Q: The target is a major tail protein from Clostridiaceae: MAMQVFPTVNVDKLYVAKIQENSKGVESFDTPRYLPGVRSIGLKVSINSEPFYAEGVKWDSDESLESVEAEIDIVDITAEDEAYILGHELAEGGGVIYNENDKAPEVAMLFRAKKSNKKFRYMTLFRGKFVDSDEDYQQKEGKANFQTRKLVGTFAPLKSNGMWKHKKDEEEGATDNWFTSVIIPTKKTTGLSE

The starting minibinder is: SRTVEHEQELNGRPVTITYDLDRQVIIVRQGDVEYVMDKDGRELSARPDTEESRRLLRQMKILAPGYFDILQLLAEQEDEERRRRQ

Co-folded model of the target and the binder:
Amino acid sequence: MAMQVFPTVNVDKLYVAKIQENSKGVESFDTPRYLPGVRSIGLKVSINSEPFYAEGVKWDSDESLESVEAEIDIVDITAEDEAYILGHELAEGGGVIYNENDKAPEVAMLFRAKKSNKKFRYMTLFRGKFVDSDEDYQQKEGKANFQTRKLVGTFAPLKSNGMWKHKKDEEEGATDNWFTSVIIPTKKTTGLSE
Amino acid sequence: SRTVEHEQELNGRPVTITYDLDRQVIIVRQGDVEYVMDKDGRELSARPDTEESRRLLRQMKILAPGYFDILQLLAEQEDEERRRRQ
Repeated sequence: MAMQVFPTVNVDKLYVAKIQENSKGVESFDTPRYLPGVRSIGLKVSINSEPFYAEGVKWDSDESLESVEAEIDIVDITAEDEAYILGHELAEGGGVIYNENDKAPEVAMLFRAKKSNKKFRYMTLFRGKFVDSDEDYQQKEGKANFQTRKLVGTFAPLKSNGMWKHKKDEEEGATDNWFTSVIIPTKKTTGLSE
Repeated sequence: SRTVEHEQELNGRPVTITYDLDRQVIIVRQGDVEYVMDKDGRELSARPDTEESRRLLRQMKILAPGYFDILQLLAEQEDEERRRRQ
């Protein structure tokens, strides 16, 4: 695996919320859970490129979003937070149990980052899963001097509506109420002007 | 010029994405192809104008929601850090 350098920004508040799905396939979200110790987020976006043809001759290509990877750096993650985000169990008497059939839950990720004008940009990635990495296991087995952990989440659009990201700046009215619940925004203008 | 540069692989080839904070533009290079666009993905210039370069532009417009918001934040944070050290 080639080492990739993601564009990485400092963030000062990051929350995750598990996704619930009702019997009709409509997605809803648990109350967002604060993850203390997250310092930064890196994003990598991938696209698909599919050629298409007119009259049997290649004319152009069709591009679409393939995946979004988010890398977060966490200092001193607790057993409770680890179990929550990675889908592991807590042991009676302490610690995290790693079962062979554990599955990370789907989560929304919500965060804010400061802009140069001192105001915040608020962002939500709606549906993703985080995974244990080889670095996580090596850190758990290594010396106590390694305190930073990297989690990689793969994000995709919501199944119900295709939304994958919502961004709102403080100048547009965003506040820390962003973190009280995951809100699926309403599209501006639902016209028939096609 | 105050810039932040990020290299990524696209279609198995390296692409360089540069945010120029002074001009508020994004410069994308792959091989001999270069595009300059604003933060909304609007094309400002392109060299050369070929089928390959137009494909790169379409790809960058899809990447914009994932990258440009973050690259702008990164450039602003690096610029603020630089100012505090002066």

A: All structures and binding effects here come from computation, not measurement.

Q: What happens when the binder's helix takes Gln59 to Arg, Pro65 to Lys and Leu73 to Trp?

A: Predicted affinity falls, and no reliable pose emerges. Gln59 originally rests against target Ile47 and Glu63, Pro65 grazes Lys165, and Leu73 nestles among Val9, Ala113, Lys115 and Arg121. Tryptophan may crowd that spot, but the three swaps cannot be judged separately.

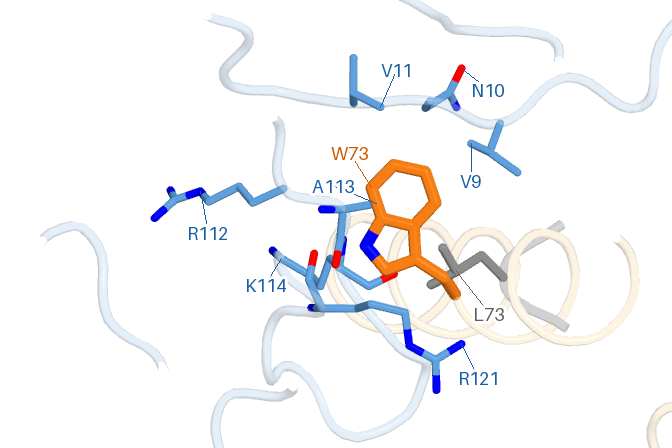
Leu73 to Trp near target Val9, Ala113 and Arg121, with the old side chain gray, the new one orange and target residues blue. These views use one predicted model apiece and draw its polar contacts as dashes; only those that persist from model to model count as bonds in the text.

Q: And Thr3 to Arg, in the binder's first strand?

A: It ranks about the same and is not kept. Neither side chain makes lasting contact with the target.

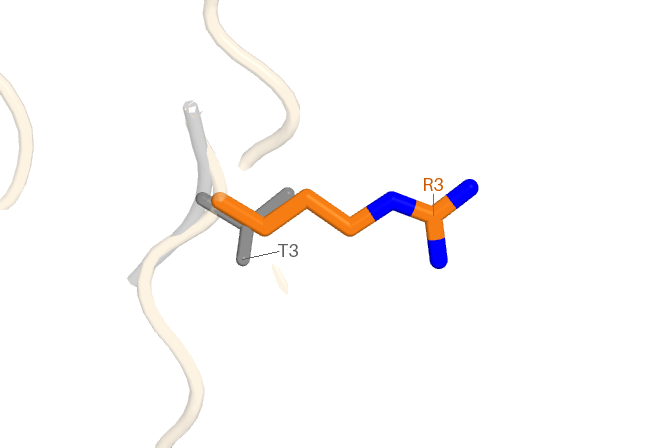
Thr3 to Arg, with no target residue close enough to draw.

Q: What about Leu73 to Ala alone?

A: Predicted affinity falls sharply, leaving no dependable pose. Alanine's methyl group probably cannot fill the space leucine occupies between target Val9, Ala113, Lys115 and Arg121.

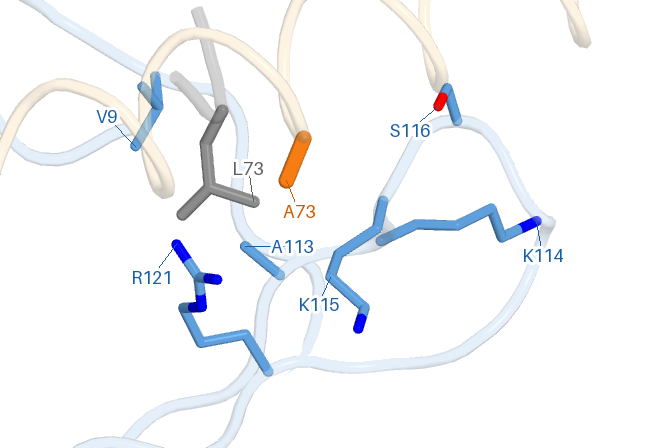
Leu73 to Ala beside target Val9, Ala113, Lys115 and Arg121.

Q: The next step combines Gln72 to Ile, Leu74 to Gln and Glu76 to Met in the helix. How does it fare?

A: It ranks better and becomes the best design so far. Gln74 trades leucine's packing on target Pro7 for a hydrogen bond to the Thr8 backbone. Met76 gives up glutamate's bond to the Ser116 backbone but lies against both Lys115 and Ser116. Position 72 loses its faint touch on Arg121. No single swap can claim the gain.

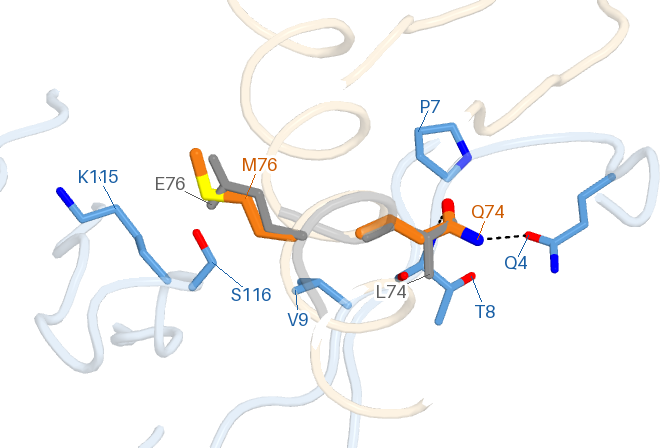
Leu74 to Gln and Glu76 to Met near target Pro7, Thr8, Lys115 and Ser116.

Q: What if Ile72 goes back to Gln?

A: Predicted affinity rises, and the swap stays. Isoleucine has no stable partner, whereas glutamine's amide hydrogen-bonds to target Arg121. This suggests the previous gain came from position 74, 76 or both.

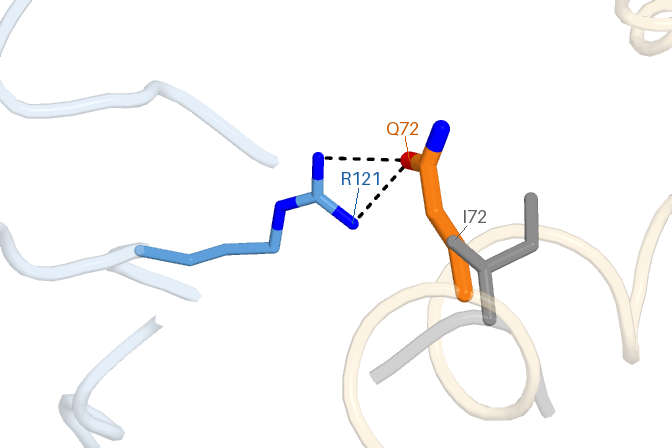
Ile72 to Gln beside target Arg121.

Q: How about Arg58 to Gln, Tyr67 to Met and Met76 to Asn, all helical?

A: The combination is computed to be strongly unfavorable. The pose shifts, and position 58 loses its salt bridges to target Asp60 and Glu63. Met67 still packs around Pro7 but lacks tyrosine's hydrogen bond to the Val45 backbone. Asn76 keeps Ser116 and lets go of Lys115. Any of these losses could matter.

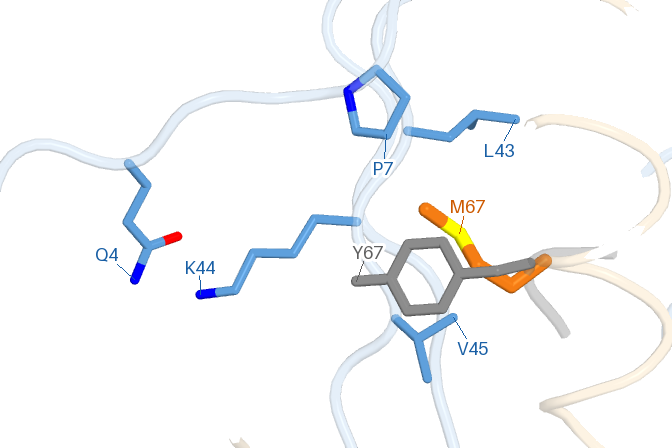
Tyr67 to Met among target Pro7, Leu43, Lys44 and Val45.

Q: What does Gln74 to Asp do?

A: It ranks far worse, with no trustworthy pose. Glutamine touches target Pro7 and bonds to the Thr8 backbone. Aspartate is shorter and charged, and may sit poorly against a proline that both leucine and glutamine can cover.

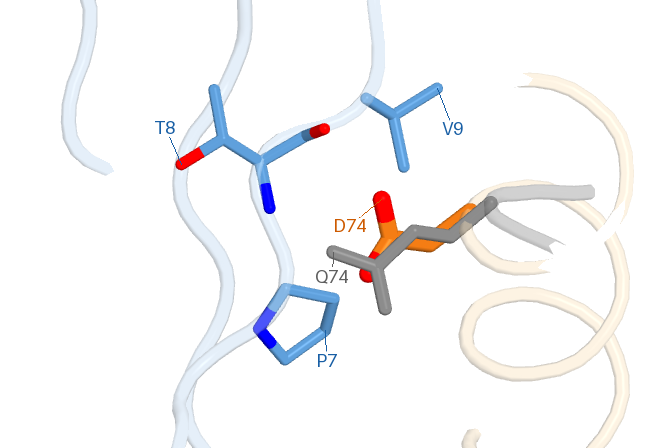
Gln74 to Asp near target Pro7, Thr8 and Val9.

Q: And Gln59 to Arg with Ile62 to Asn and Leu63 to Phe, mid-helix?

A: Predicted affinity falls. All three original residues lean on target Ile47, and their replacements leave it as the binder shifts. Arg59 pairs with target Asp62, Asn62 makes a backbone hydrogen bond with Trp164, and Phe63 meets Leu65 and Trp164. These apparently do not make up for the lost hydrophobic packing.

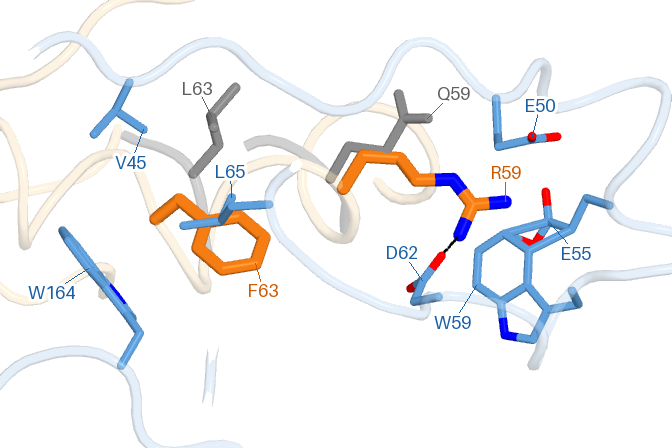
Gln59 to Arg and Leu63 to Phe, with target Val45, Asp62, Leu65 and Trp164.

Q: How does Thr3 to Arg fare on the present design?

A: This time it ranks better and is carried forward. Position 3 still has no lasting target contact. Elsewhere, binder Gln8 gains a hydrogen bond to the target's Val45 backbone while Gln74 loses its bond to Thr8. The contacts offer no clear explanation, and the same swap was neutral earlier.

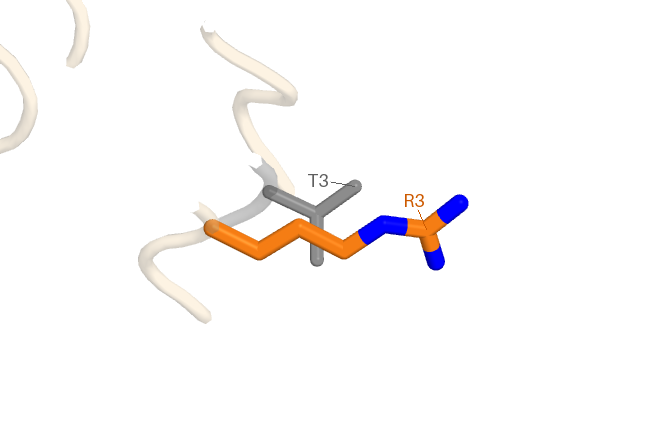
Thr3 to Arg, with no target residue within drawing range.

Q: What about Gln59 to Arg by itself?

A: Predicted affinity drops steeply. Glutamine lies against target Ile47 and Glu63, while arginine only brushes Glu66. The pose moves, and binder Ile62 loses Ile47, Glu63 and Ser64. The longer, charged side chain seems to fit badly despite the acidic residues nearby.

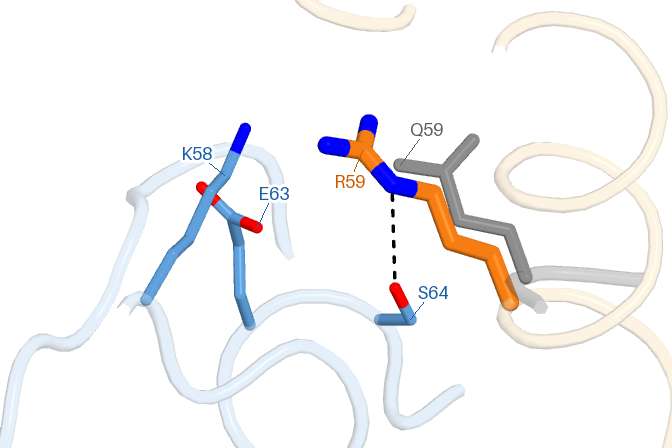
Gln59 to Arg near target Lys58, Glu63 and Ser64.

Q: And Leu73 to Tyr?

A: That is computed to be highly unfavorable. Tyrosine leaves leucine's place against target Val9, Ala113 and Arg121 for Lys114 and Lys115, and the binder shifts. Given the alanine result, this site appears to need a medium-sized hydrophobic side chain.

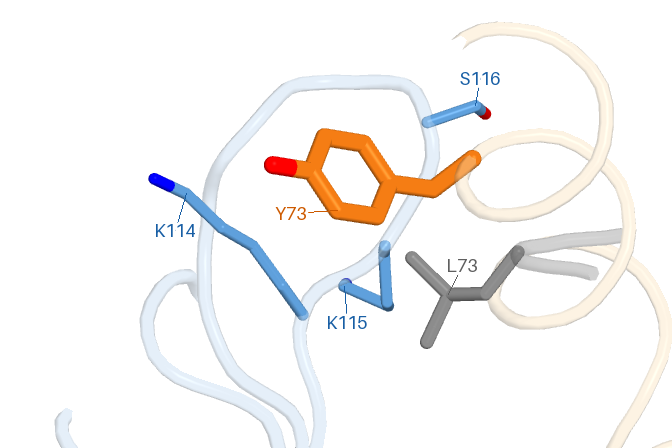
Leu73 to Tyr beside target Lys114, Lys115 and Ser116.

Q: What comes of Leu63 to Val?

A: It ranks much worse, and no pose is predicted with confidence. Leucine packs against target Val45. Valine is also hydrophobic, but its shorter reach and poorer helix-forming tendency may undo that fit.

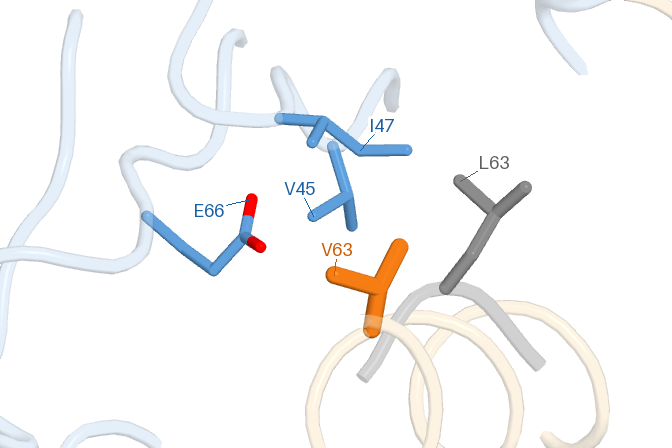
Leu63 to Val near target Val45, Ile47 and Glu66.

Q: What about Pro65 to Glu, within the helix?

A: Predicted affinity rises, making this the best design so far. Both residues merely graze target Lys165, though binder Glu80 gains contact with Ser116. Removing proline may steady the helix, and a negative charge may suit the nearby lysine, but no salt bridge from Glu65 appears.

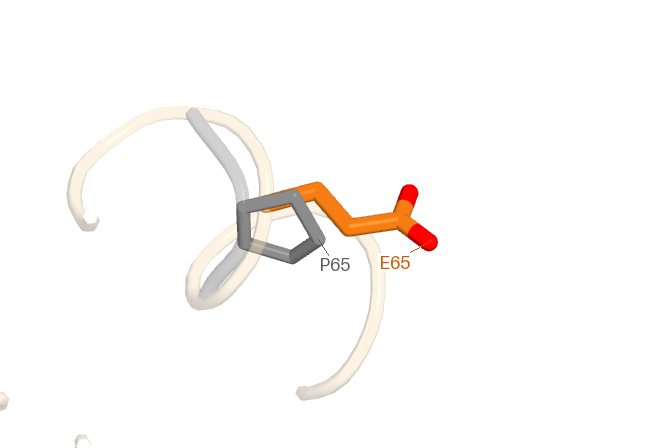
Pro65 to Glu, with no target residue near enough to show.

Q: And Ile70 to Arg, a little further along?

A: The design ranks far worse. Arginine keeps isoleucine's contacts with target Pro7, Val9 and Leu43 and adds hydrogen bonds to the Pro7 and Thr8 backbone. Burying a charge in this hydrophobic patch probably costs more than those bonds return.

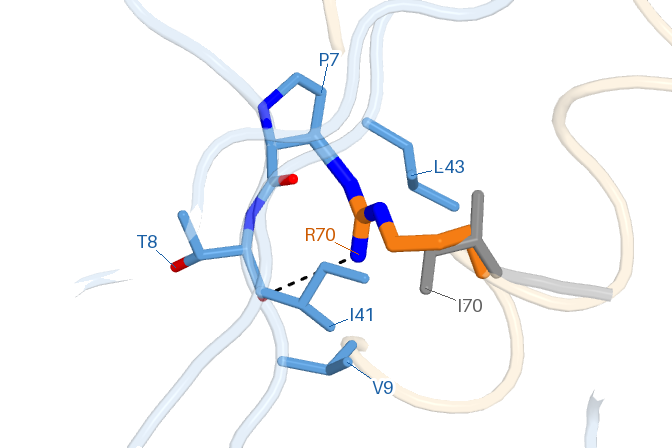
Ile70 to Arg among target Pro7, Thr8, Val9 and Leu43.

Q: How do Glu65 to Lys, Gln72 to Trp and Leu73 to Met do together?

A: Predicted affinity falls a long way. Lys65 still only skims target Lys165, now with a like charge. Trp72 packs on Lys115 and Arg121 but loses glutamine's hydrogen bond. Met73 keeps leucine's partners except Lys115, and binder Asp69 loses its backbone bond to Arg121. Weaker bonding to Arg121 may contribute, but no swap is isolated.

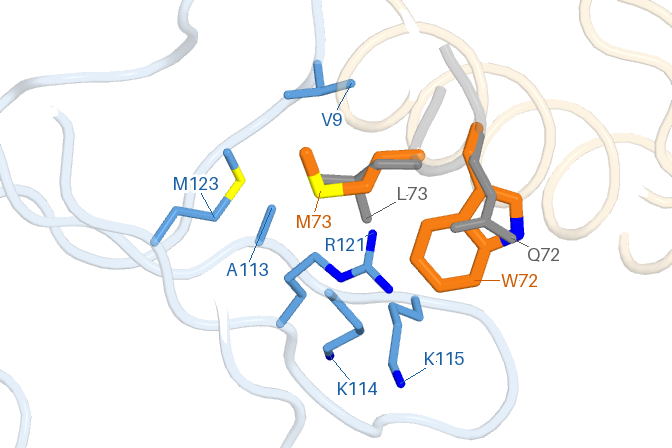
Leu73 to Met and Gln72 to Trp near target Val9, Ala113, Lys115 and Arg121.

Q: What about Ile62 to Tyr, Ile70 to Phe and Gln77 to Phe along the helix?

A: These are computed to be very unfavorable together. Tyr62 keeps target Glu63 and Ser64 but loses Ile47. Phe70 leaves Pro7 and reaches Ile41 and Phe111. Phe77 hardly meets Asn10 and forfeits glutamine's hydrogen bonds to the Asn10 and Lys114 backbone. The blame may be shared.

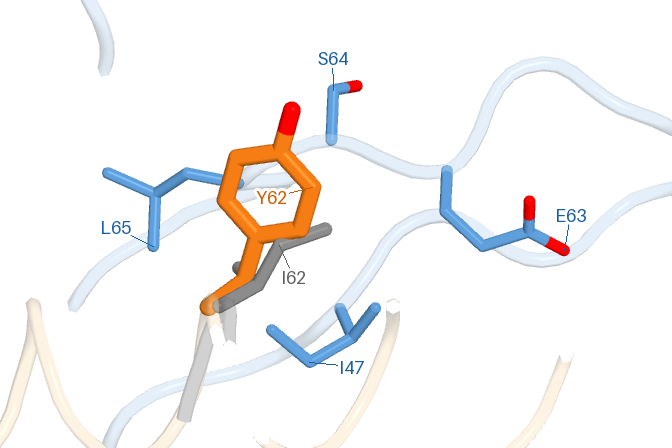
Ile62 to Tyr beside target Ile47, Glu63, Ser64 and Leu65.

Q: Which design is best overall?

A: The one carrying Thr3 to Arg, Pro65 to Glu, Leu74 to Gln and Glu76 to Met. It ranks far better than the start, with a confidently predicted interface.

Its sequence is: SRRVEHEQELNGRPVTITYDLDRQVIIVRQGDVEYVMDKDGRELSARPDTEESRRLLRQMKILAEGYFDILQLQAMQEDEERRRRQ

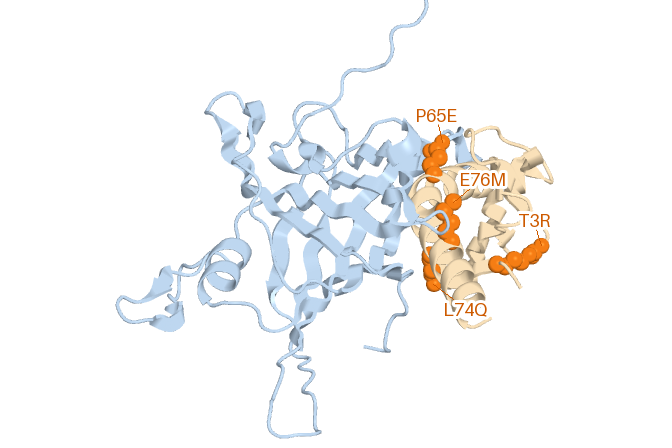
The final complex, with the target pale blue, the binder pale orange and side chains that differ from the start as orange spheres.

Q: What does this target want from a binder?

A: The predictions favor a helix with closely fitted hydrophobic side chains: Ile62 and Leu63 over target Ile47 and Val45, Ile70 on Pro7, Val9 and Leu43, and Leu73 between Val9, Ala113, Lys115 and Arg121. Gln59 also covers Ile47, and Met76 lies along Lys115 and Ser116.

Polar groups surround that core. Binder Gln8 and Tyr67 bond to the target's Val45 backbone, Gln77 to the Asn10 and Lys114 backbone, and Gln72 to Arg121. Binder Arg55 and Arg58 pair with target Glu63, and binder Asp69 with Lys165 and Lys167. Glutamate is preferred to proline at binder position 65.

The predictions argue against arginine at binder position 59 or 70, aspartate at 74, shrinking Leu63 or Leu73, and tyrosine at 73. Added hydrogen bonds do not appear to compensate for a charge in the hydrophobic core.